# Side-chain changes in a minibinder directed at ZapC

A tryptophan, with its broad indole ring, is the most distinctive residue of the site considered here on cell division protein ZapC from Rheinheimera. It belongs to a helix that forms the site together with neighbouring loop residues. The binder is a helical miniprotein of 76 residues. However reasonable they appear, all structures and binding outcomes described here are computed, not measured.

Target sequence: MSASTPSAKWQWLVPSQEHSQLQLDTGVAVQTTPFSPQQLVTIEETHFTLEQAQYYWTFWHALEQLHFSEAACFAATVDALCCQQFVRQTGHKSWGFNQVSQHFQPTIAELVFLAGRASMLAIVTNNYGASSQLLLLDSGENLQGKQLLAGQAVVVLNDRLQPALQQKPAPHRHFAKSA

Starting binder sequence: HKYSPKAERLIDRANALMFEIARLNVKIKRAEDRARKRGEDTKAELKRLRKKKAEAEAELAIVLKKLSIQLRKENQ

Structure prediction before any mutation:
Amino acid sequence: MSASTPSAKWQWLVPSQEHSQLQLDTGVAVQTTPFSPQQLVTIEETHFTLEQAQYYWTFWHALEQLHFSEAACFAATVDALCCQQFVRQTGHKSWGFNQVSQHFQPTIAELVFLAGRASMLAIVTNNYGASSQLLLLDSGENLQGKQLLAGQAVVVLNDRLQPALQQKPAPHRHFAKSA
Amino acid sequence: HKYSPKAERLIDRANALMFEIARLNVKIKRAEDRARKRGEDTKAELKRLRKKKAEAEAELAIVLKKLSIQLRKENQ
């Protein structure tokens, strides 16, 4: 019923010469993610899978707590799913953030804070044991003053992550298709 | 191979049910976690969700049986 309800007819549009970012075709709209081909693993199955639907709802329910508009929640959910499913694991960037915990093991879709020059909200997409991949939900500067943007993937050691026990309202987040 | 319209409708229904069961599984897990981690009373919510899941699973079993019969006919 809803345009945001996954179905087997949803398809990934793999980046090509005609478009430079991973997209999701829902049959009624095309959602563009921030991820370019250099960031992505090879995508062999283009139809939306049951596993992807399970993680989609897992991310959706975590993100809806942030009082996004429906469109923003959908965009953030798709970006988190793509980060989990298709974005290559890079080396960690832990020196850009303060250590804020010990022995923390985040779960998938857990909301966390990173401590750069300012606190940045993120959602955990993968846990590799000692480190995790996150989708940033806030823009901000890391400790070296480098600007990071909402929608970027980052990998850090788990001791850089603090659970977000009180949900911070997300700033109004535009779905931006910047070139 | 291309399937007949009847087989295609059964495939579409089976897929829709499987996706709904996946959604219900996520909701059930979240309700269980709230009860376990936060002490929330989720008994009524869990009963409702598990009933919906059982209904979807029962329909899926029927649809898959019909699909098996239909595909056997199309192979003759």

The starting binder, which is the initial running best, meets ZapC through its first helix. Along this helix, Asp12 forms a salt bridge with target Lys9, Asn15 rests on target Ala8, and Met18 and Phe19 lie around target Leu50. Further on, binder Arg23 and Val26 meet the tryptophan, Trp57, while binder Lys27 and Arg30 reach target His61.

## 1. p.Phe19Thr + p.Val26Thr

The first design places threonine at two positions in the binder's first helix. Phe19 lies among target Pro6, Ser7, Ala8, Phe48, Leu50 and Ala53, and Val26 rests against target Gln54 and Trp57. Predicted binding is far weaker, and the binder has no reliable placement. Loss of nonpolar surface is a plausible cause, although the two changes cannot be separated.

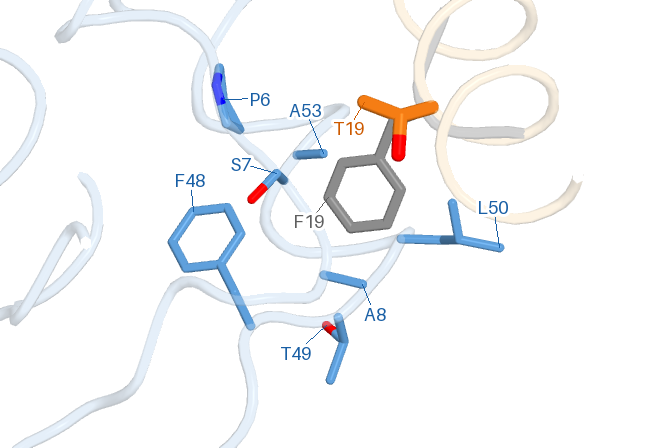
The p.Phe19Thr change is laid onto the earlier pose near target Pro6, Phe48 and Leu50, with the old side chain gray, the new one orange and target residues blue. Only one of the repeated predictions is pictured each time, with dashes for its possible hydrogen bonds; the text goes by what most predictions agree on, which may be fewer bonds.

## 2. p.Met18Leu + p.Arg23Ile

In the same helix, Met18 contacts target Leu50 and Arg23 lies against target Trp57. With branched aliphatic residues at both positions, the design ranks far lower than the running best. No dependable complex emerges. Leucine may lack methionine's reach, or isoleucine may be a poor substitute for a long side chain with a polar end.

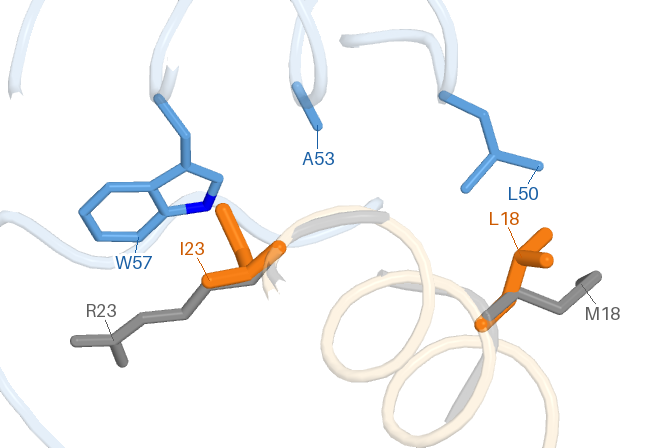
The changes p.Met18Leu + p.Arg23Ile are superimposed on the earlier pose beside target Leu50, Ala53 and Trp57.

## 3. p.Arg30Leu

Binder Arg30, further along the first helix, leans on target His61. Predicted affinity is far higher with leucine, and this design becomes the running best. Leu30 keeps the same partner, which suggests that a compact, uncharged side chain fits the histidine ring better than a flexible, positively charged one.

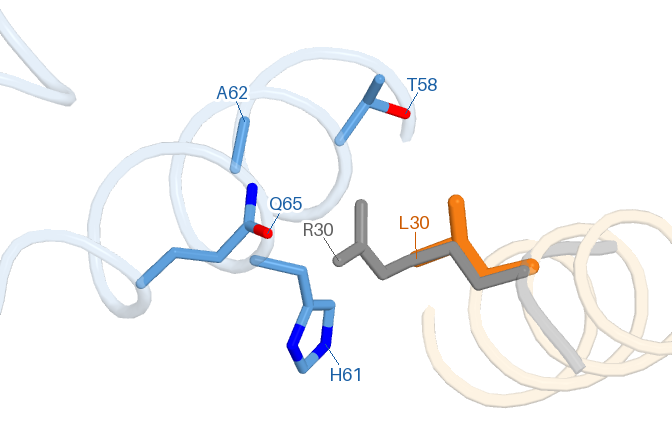
The p.Arg30Leu change is shown with target Thr58, His61, Ala62 and Gln65.

## 4. p.Ala22Val + p.Arg23His

Midway along the first helix, Ala22 only grazes target Leu50 and Gln54, while Arg23 contacts target Trp57. The design outperforms the running best in silico, and both changes are carried forward alongside Leu30. Val22 now sits against target Leu50, Ala53 and Gln54, and His23 retains the Trp57 contact while forming a hydrogen bond to target His61. Fuller packing, the new polar interaction or both could account for the gain.

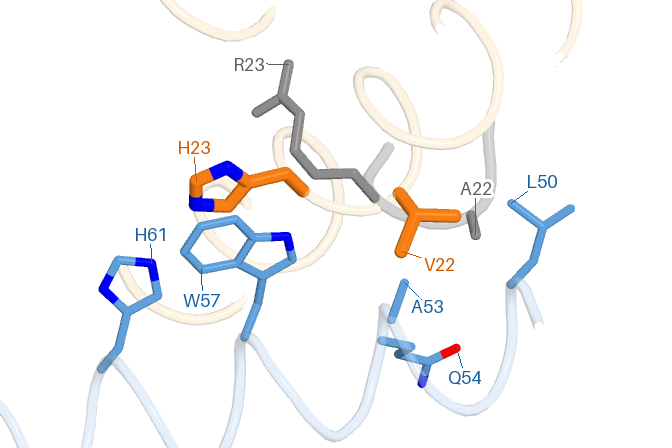
The changes p.Ala22Val + p.Arg23His appear with target Leu50, Ala53, Gln54, Trp57 and His61.

## 5. p.Asp12Trp

In the running best, Asp12, early in the first helix, makes only glancing contact with target Lys9. Tryptophan leaves predicted affinity essentially unchanged and is not retained. Its ring lies against target Ala8 and Lys9, but binder Phe19 loses contact with target Phe48, so a gain in one place may be offset in another.

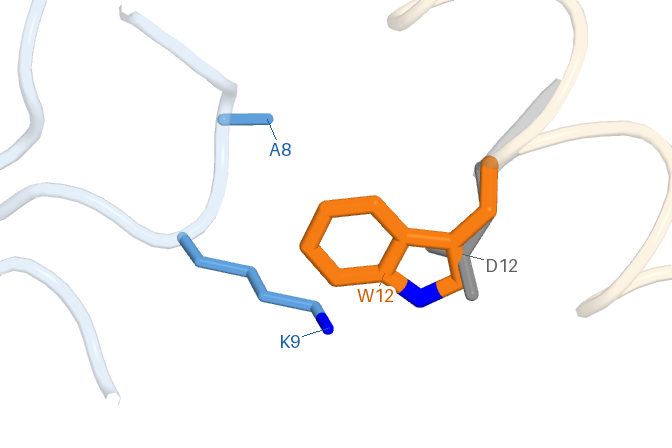
The p.Asp12Trp change is shown beside target Ala8 and Lys9.

## 6. p.Met18Trp + p.Phe19His

This design alters adjacent binder residues: Met18, which touches target Leu50, and Phe19, which lies between the target's N-terminal loop and the Leu50 region. It underperforms in silico by a wide margin and yields no trustworthy binding geometry. Tryptophan may be too bulky at position 18, or histidine too polar for the surroundings of position 19.

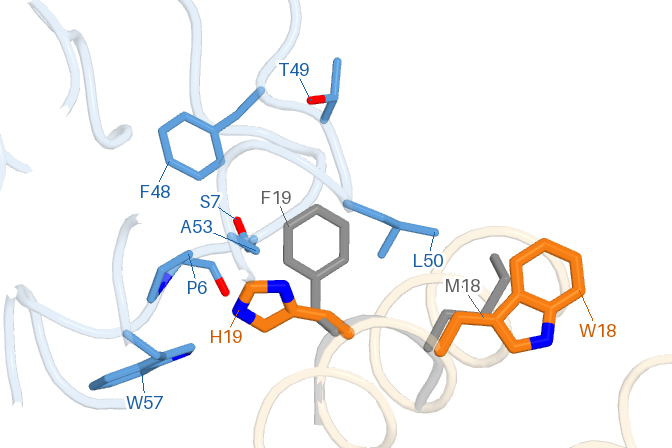
The changes p.Met18Trp + p.Phe19His are laid onto the earlier pose near target Pro6, Phe48, Leu50 and Trp57.

## 7. p.Asp41Ser

Asp41 lies in the loop between the binder's helices and has no persistent partner on ZapC. The design ranks about level with the running best, which stays in place. Serine also makes no lasting contact, so the charge here appears to matter little.

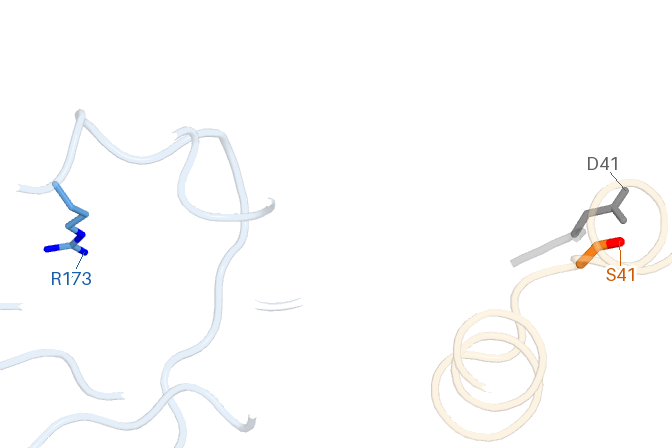
The p.Asp41Ser change is drawn with target Arg173.

## 8. p.Asn75Gly

Binder Asn75, at the end of the second helix, is away from the interface. Predicted binding is much the same with glycine, and the change is set aside. Gly75 is likewise unengaged, and its low helix propensity probably costs little so near the terminus.

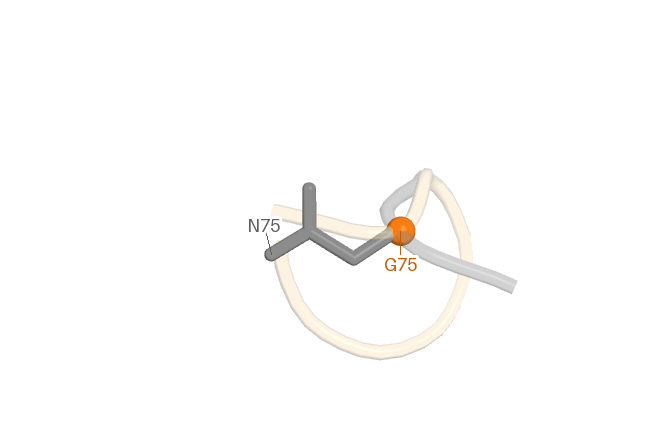
The p.Asn75Gly change is shown with no target residue close enough to draw.

## 9. p.Asp12Leu + p.Val26Leu

Leucine replaces two residues of the first helix: Asp12, which brushes target Lys9, and Val26, which contacts target Gln54 and Trp57. Predicted affinity is far lower. Leu12 finds no stable partner, while Leu26 keeps Trp57 but exchanges Gln54 for target Thr58. The longer side chain may fit poorly where valine sat, though a contribution from position 12 cannot be excluded.

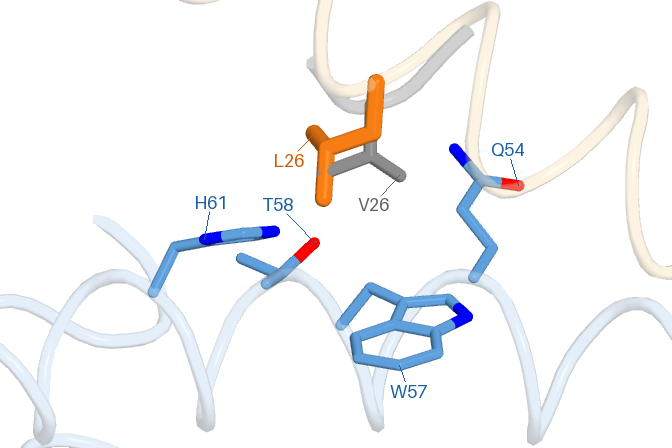
The p.Val26Leu change appears among target Gln54, Trp57, Thr58 and His61.

## 10. p.Gln76Asn

The binder's last residue, Gln76, makes no sustained contact with the target. Shortening it to asparagine has no appreciable effect on rank, so glutamine remains. The new amide is equally uninvolved, as expected for a conservative change at a free end.

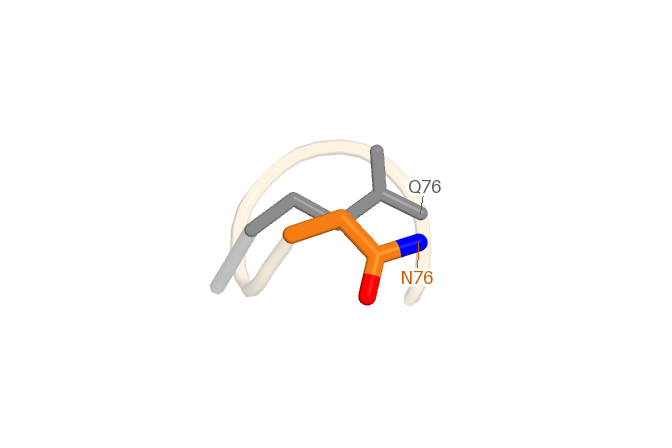
The p.Gln76Asn change is shown without target residues, none being within drawing distance.

## 11. p.Asp12Leu + p.Phe19Leu

Binder Asp12, marginally in touch with target Lys9, again becomes leucine, now together with Phe19, whose ring spans the target's loops and helix. Predicted binding is weaker than for the running best. Leu12 has no regular partner, and Leu19 keeps target Pro6, Ser7 and Leu50 but loses Ala8, Phe48 and Ala53. Leucine seems to fill only part of the ring's space, although its effect is not isolated.

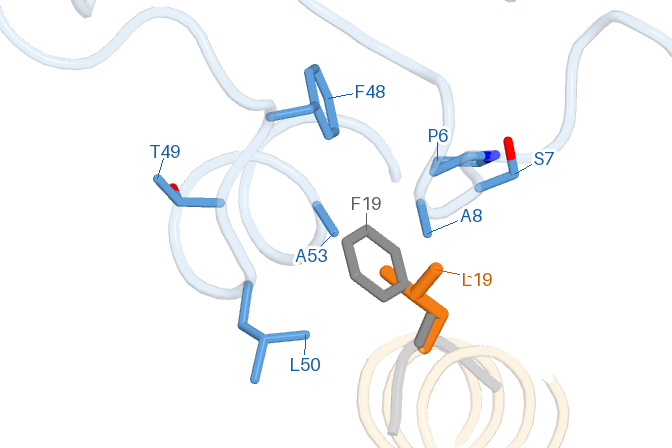
The p.Phe19Leu change is shown with target Pro6, Ser7, Ala8, Phe48, Leu50 and Ala53.

## 12. p.Arg38Ala

At the end of the binder's first helix, Arg38 just reaches target Gln65. The alanine design performs comparably in silico and is not adopted. Ala38 contacts target Lys168 instead, suggesting that one peripheral contact is worth about as much as the other.

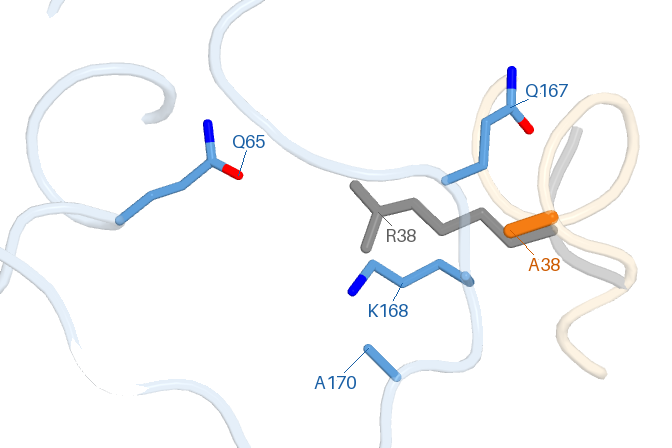
The p.Arg38Ala change is drawn with target Gln65, Gln167, Lys168 and Ala170.

## 13. p.Gly39Arg

Gly39 begins the binder's connecting loop and has no consistent contact with ZapC. With arginine here, the design ranks far lower. Arg39 does not engage the target either, and binder Lys27 regains contact with target His61, so the contacts do not explain the result. The turn may require a backbone conformation that glycine adopts more readily.

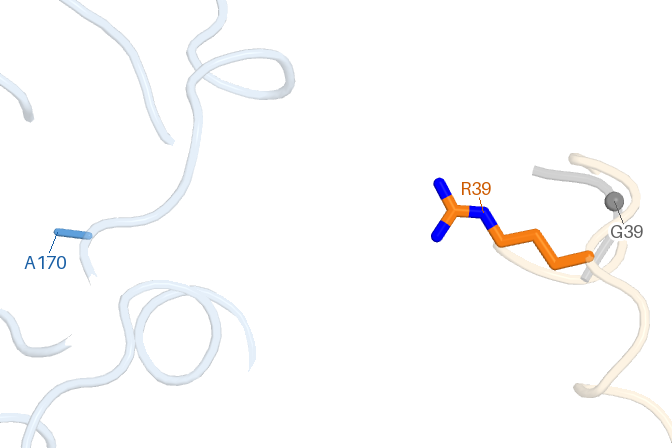
The p.Gly39Arg change is shown with target Ala170.

## 14. p.Phe19Ser

Here the only change is at binder Phe19, whose partners include target Pro6, Phe48, Leu50 and Ala53. Predicted affinity is far lower, and the binder cannot be placed with any certainty. The loss is attributable to this position, probably because a small hydroxyl side chain leaves a largely nonpolar pocket empty.

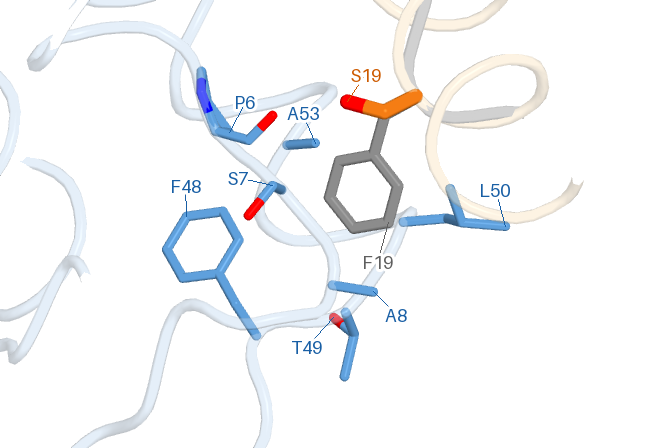
The p.Phe19Ser change is superimposed on the earlier pose among target Pro6, Phe48, Leu50 and Ala53.

## 15. p.Phe19Tyr + p.His23Leu

Binder Phe19, in the pocket beside target Phe48, gains a hydroxyl group, while leucine replaces His23, the partner of target Trp57 and His61. The design strongly underperforms in silico, with no well-defined bound arrangement. The pocket may not accommodate the hydroxyl, and leucine cannot supply the hydrogen bond; either could be responsible.

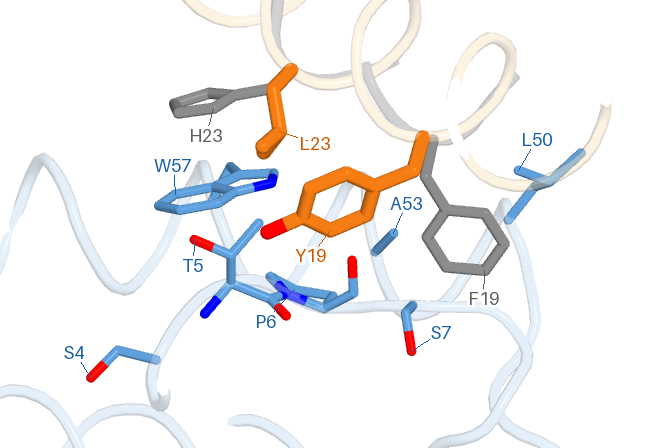
The changes p.Phe19Tyr + p.His23Leu are laid onto the earlier pose near target Pro6, Leu50, Ala53 and Trp57.

## 16. p.His23Met

Binder His23, which lies against target Trp57 and hydrogen-bonds to target His61, is changed on its own to methionine. Predicted binding is far weaker, and no credible placement results. Since designs with arginine or histidine here can hold a pose, whereas those with isoleucine, leucine or methionine do not, the position appears to need a polar group as well as packing surface.

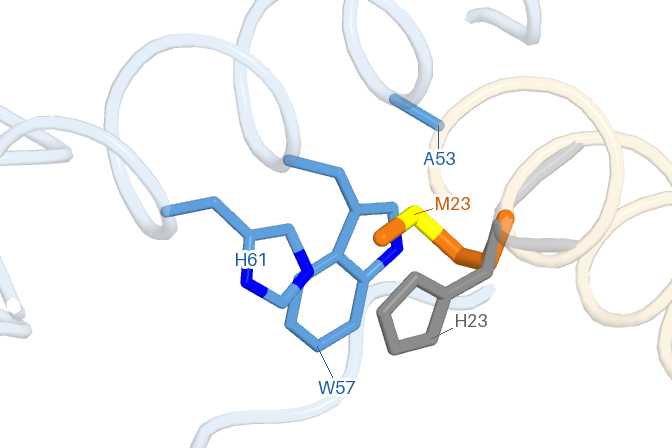
The p.His23Met change is overlaid on the earlier pose beside target Ala53, Trp57 and His61.

## The resulting binder and the preferences of the site

The best design overall is design 4, which carries p.Ala22Val + p.Arg23His + p.Arg30Leu. It ranks far higher than the starting binder, and its interface is predicted with confidence.

Final binder sequence: HKYSPKAERLIDRANALMFEIVHLNVKIKLAEDRARKRGEDTKAELKRLRKKKAEAEAELAIVLKKLSIQLRKENQ

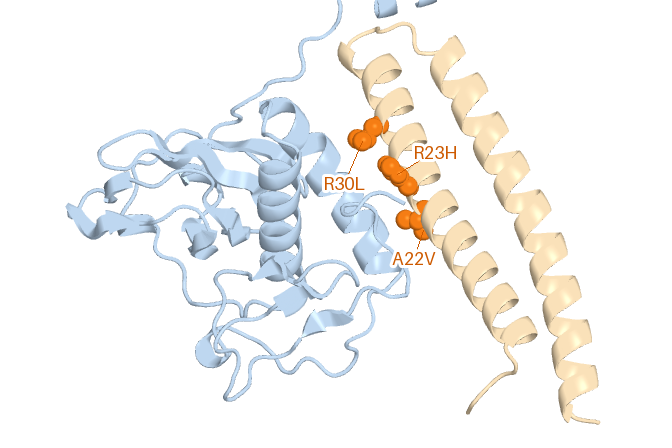
The whole final complex is shown with the target pale blue, the binder pale orange and the side chains that differ from the start as orange spheres.

The predictions favor an interface carried by one face of the binder's first helix. At one end, they favor phenylalanine at position 19 to fill the pocket between the target's N-terminal loop and helix, flanked by Asn15 on target Ala8 and Met18 on target Leu50. In the middle, they favor compact valines at positions 22 and 26 and a histidine at 23 that both contacts target Trp57 and hydrogen-bonds to target His61, though the gain from Val22 and His23 is seen only jointly. At the far end, leucine at position 30 is much preferred to arginine against target His61.

The changes tried at binder positions 38, 41, 75 and 76, like tryptophan at 12, offer no predicted advantage. The clearest changes to avoid are serine at 19, methionine at 23 and arginine in place of the loop's Gly39. Evidence from paired changes also argues, less directly, against other replacements for Phe19, aliphatic residues at 23, leucine or tryptophan at 18, and a larger or more polar side chain at 26.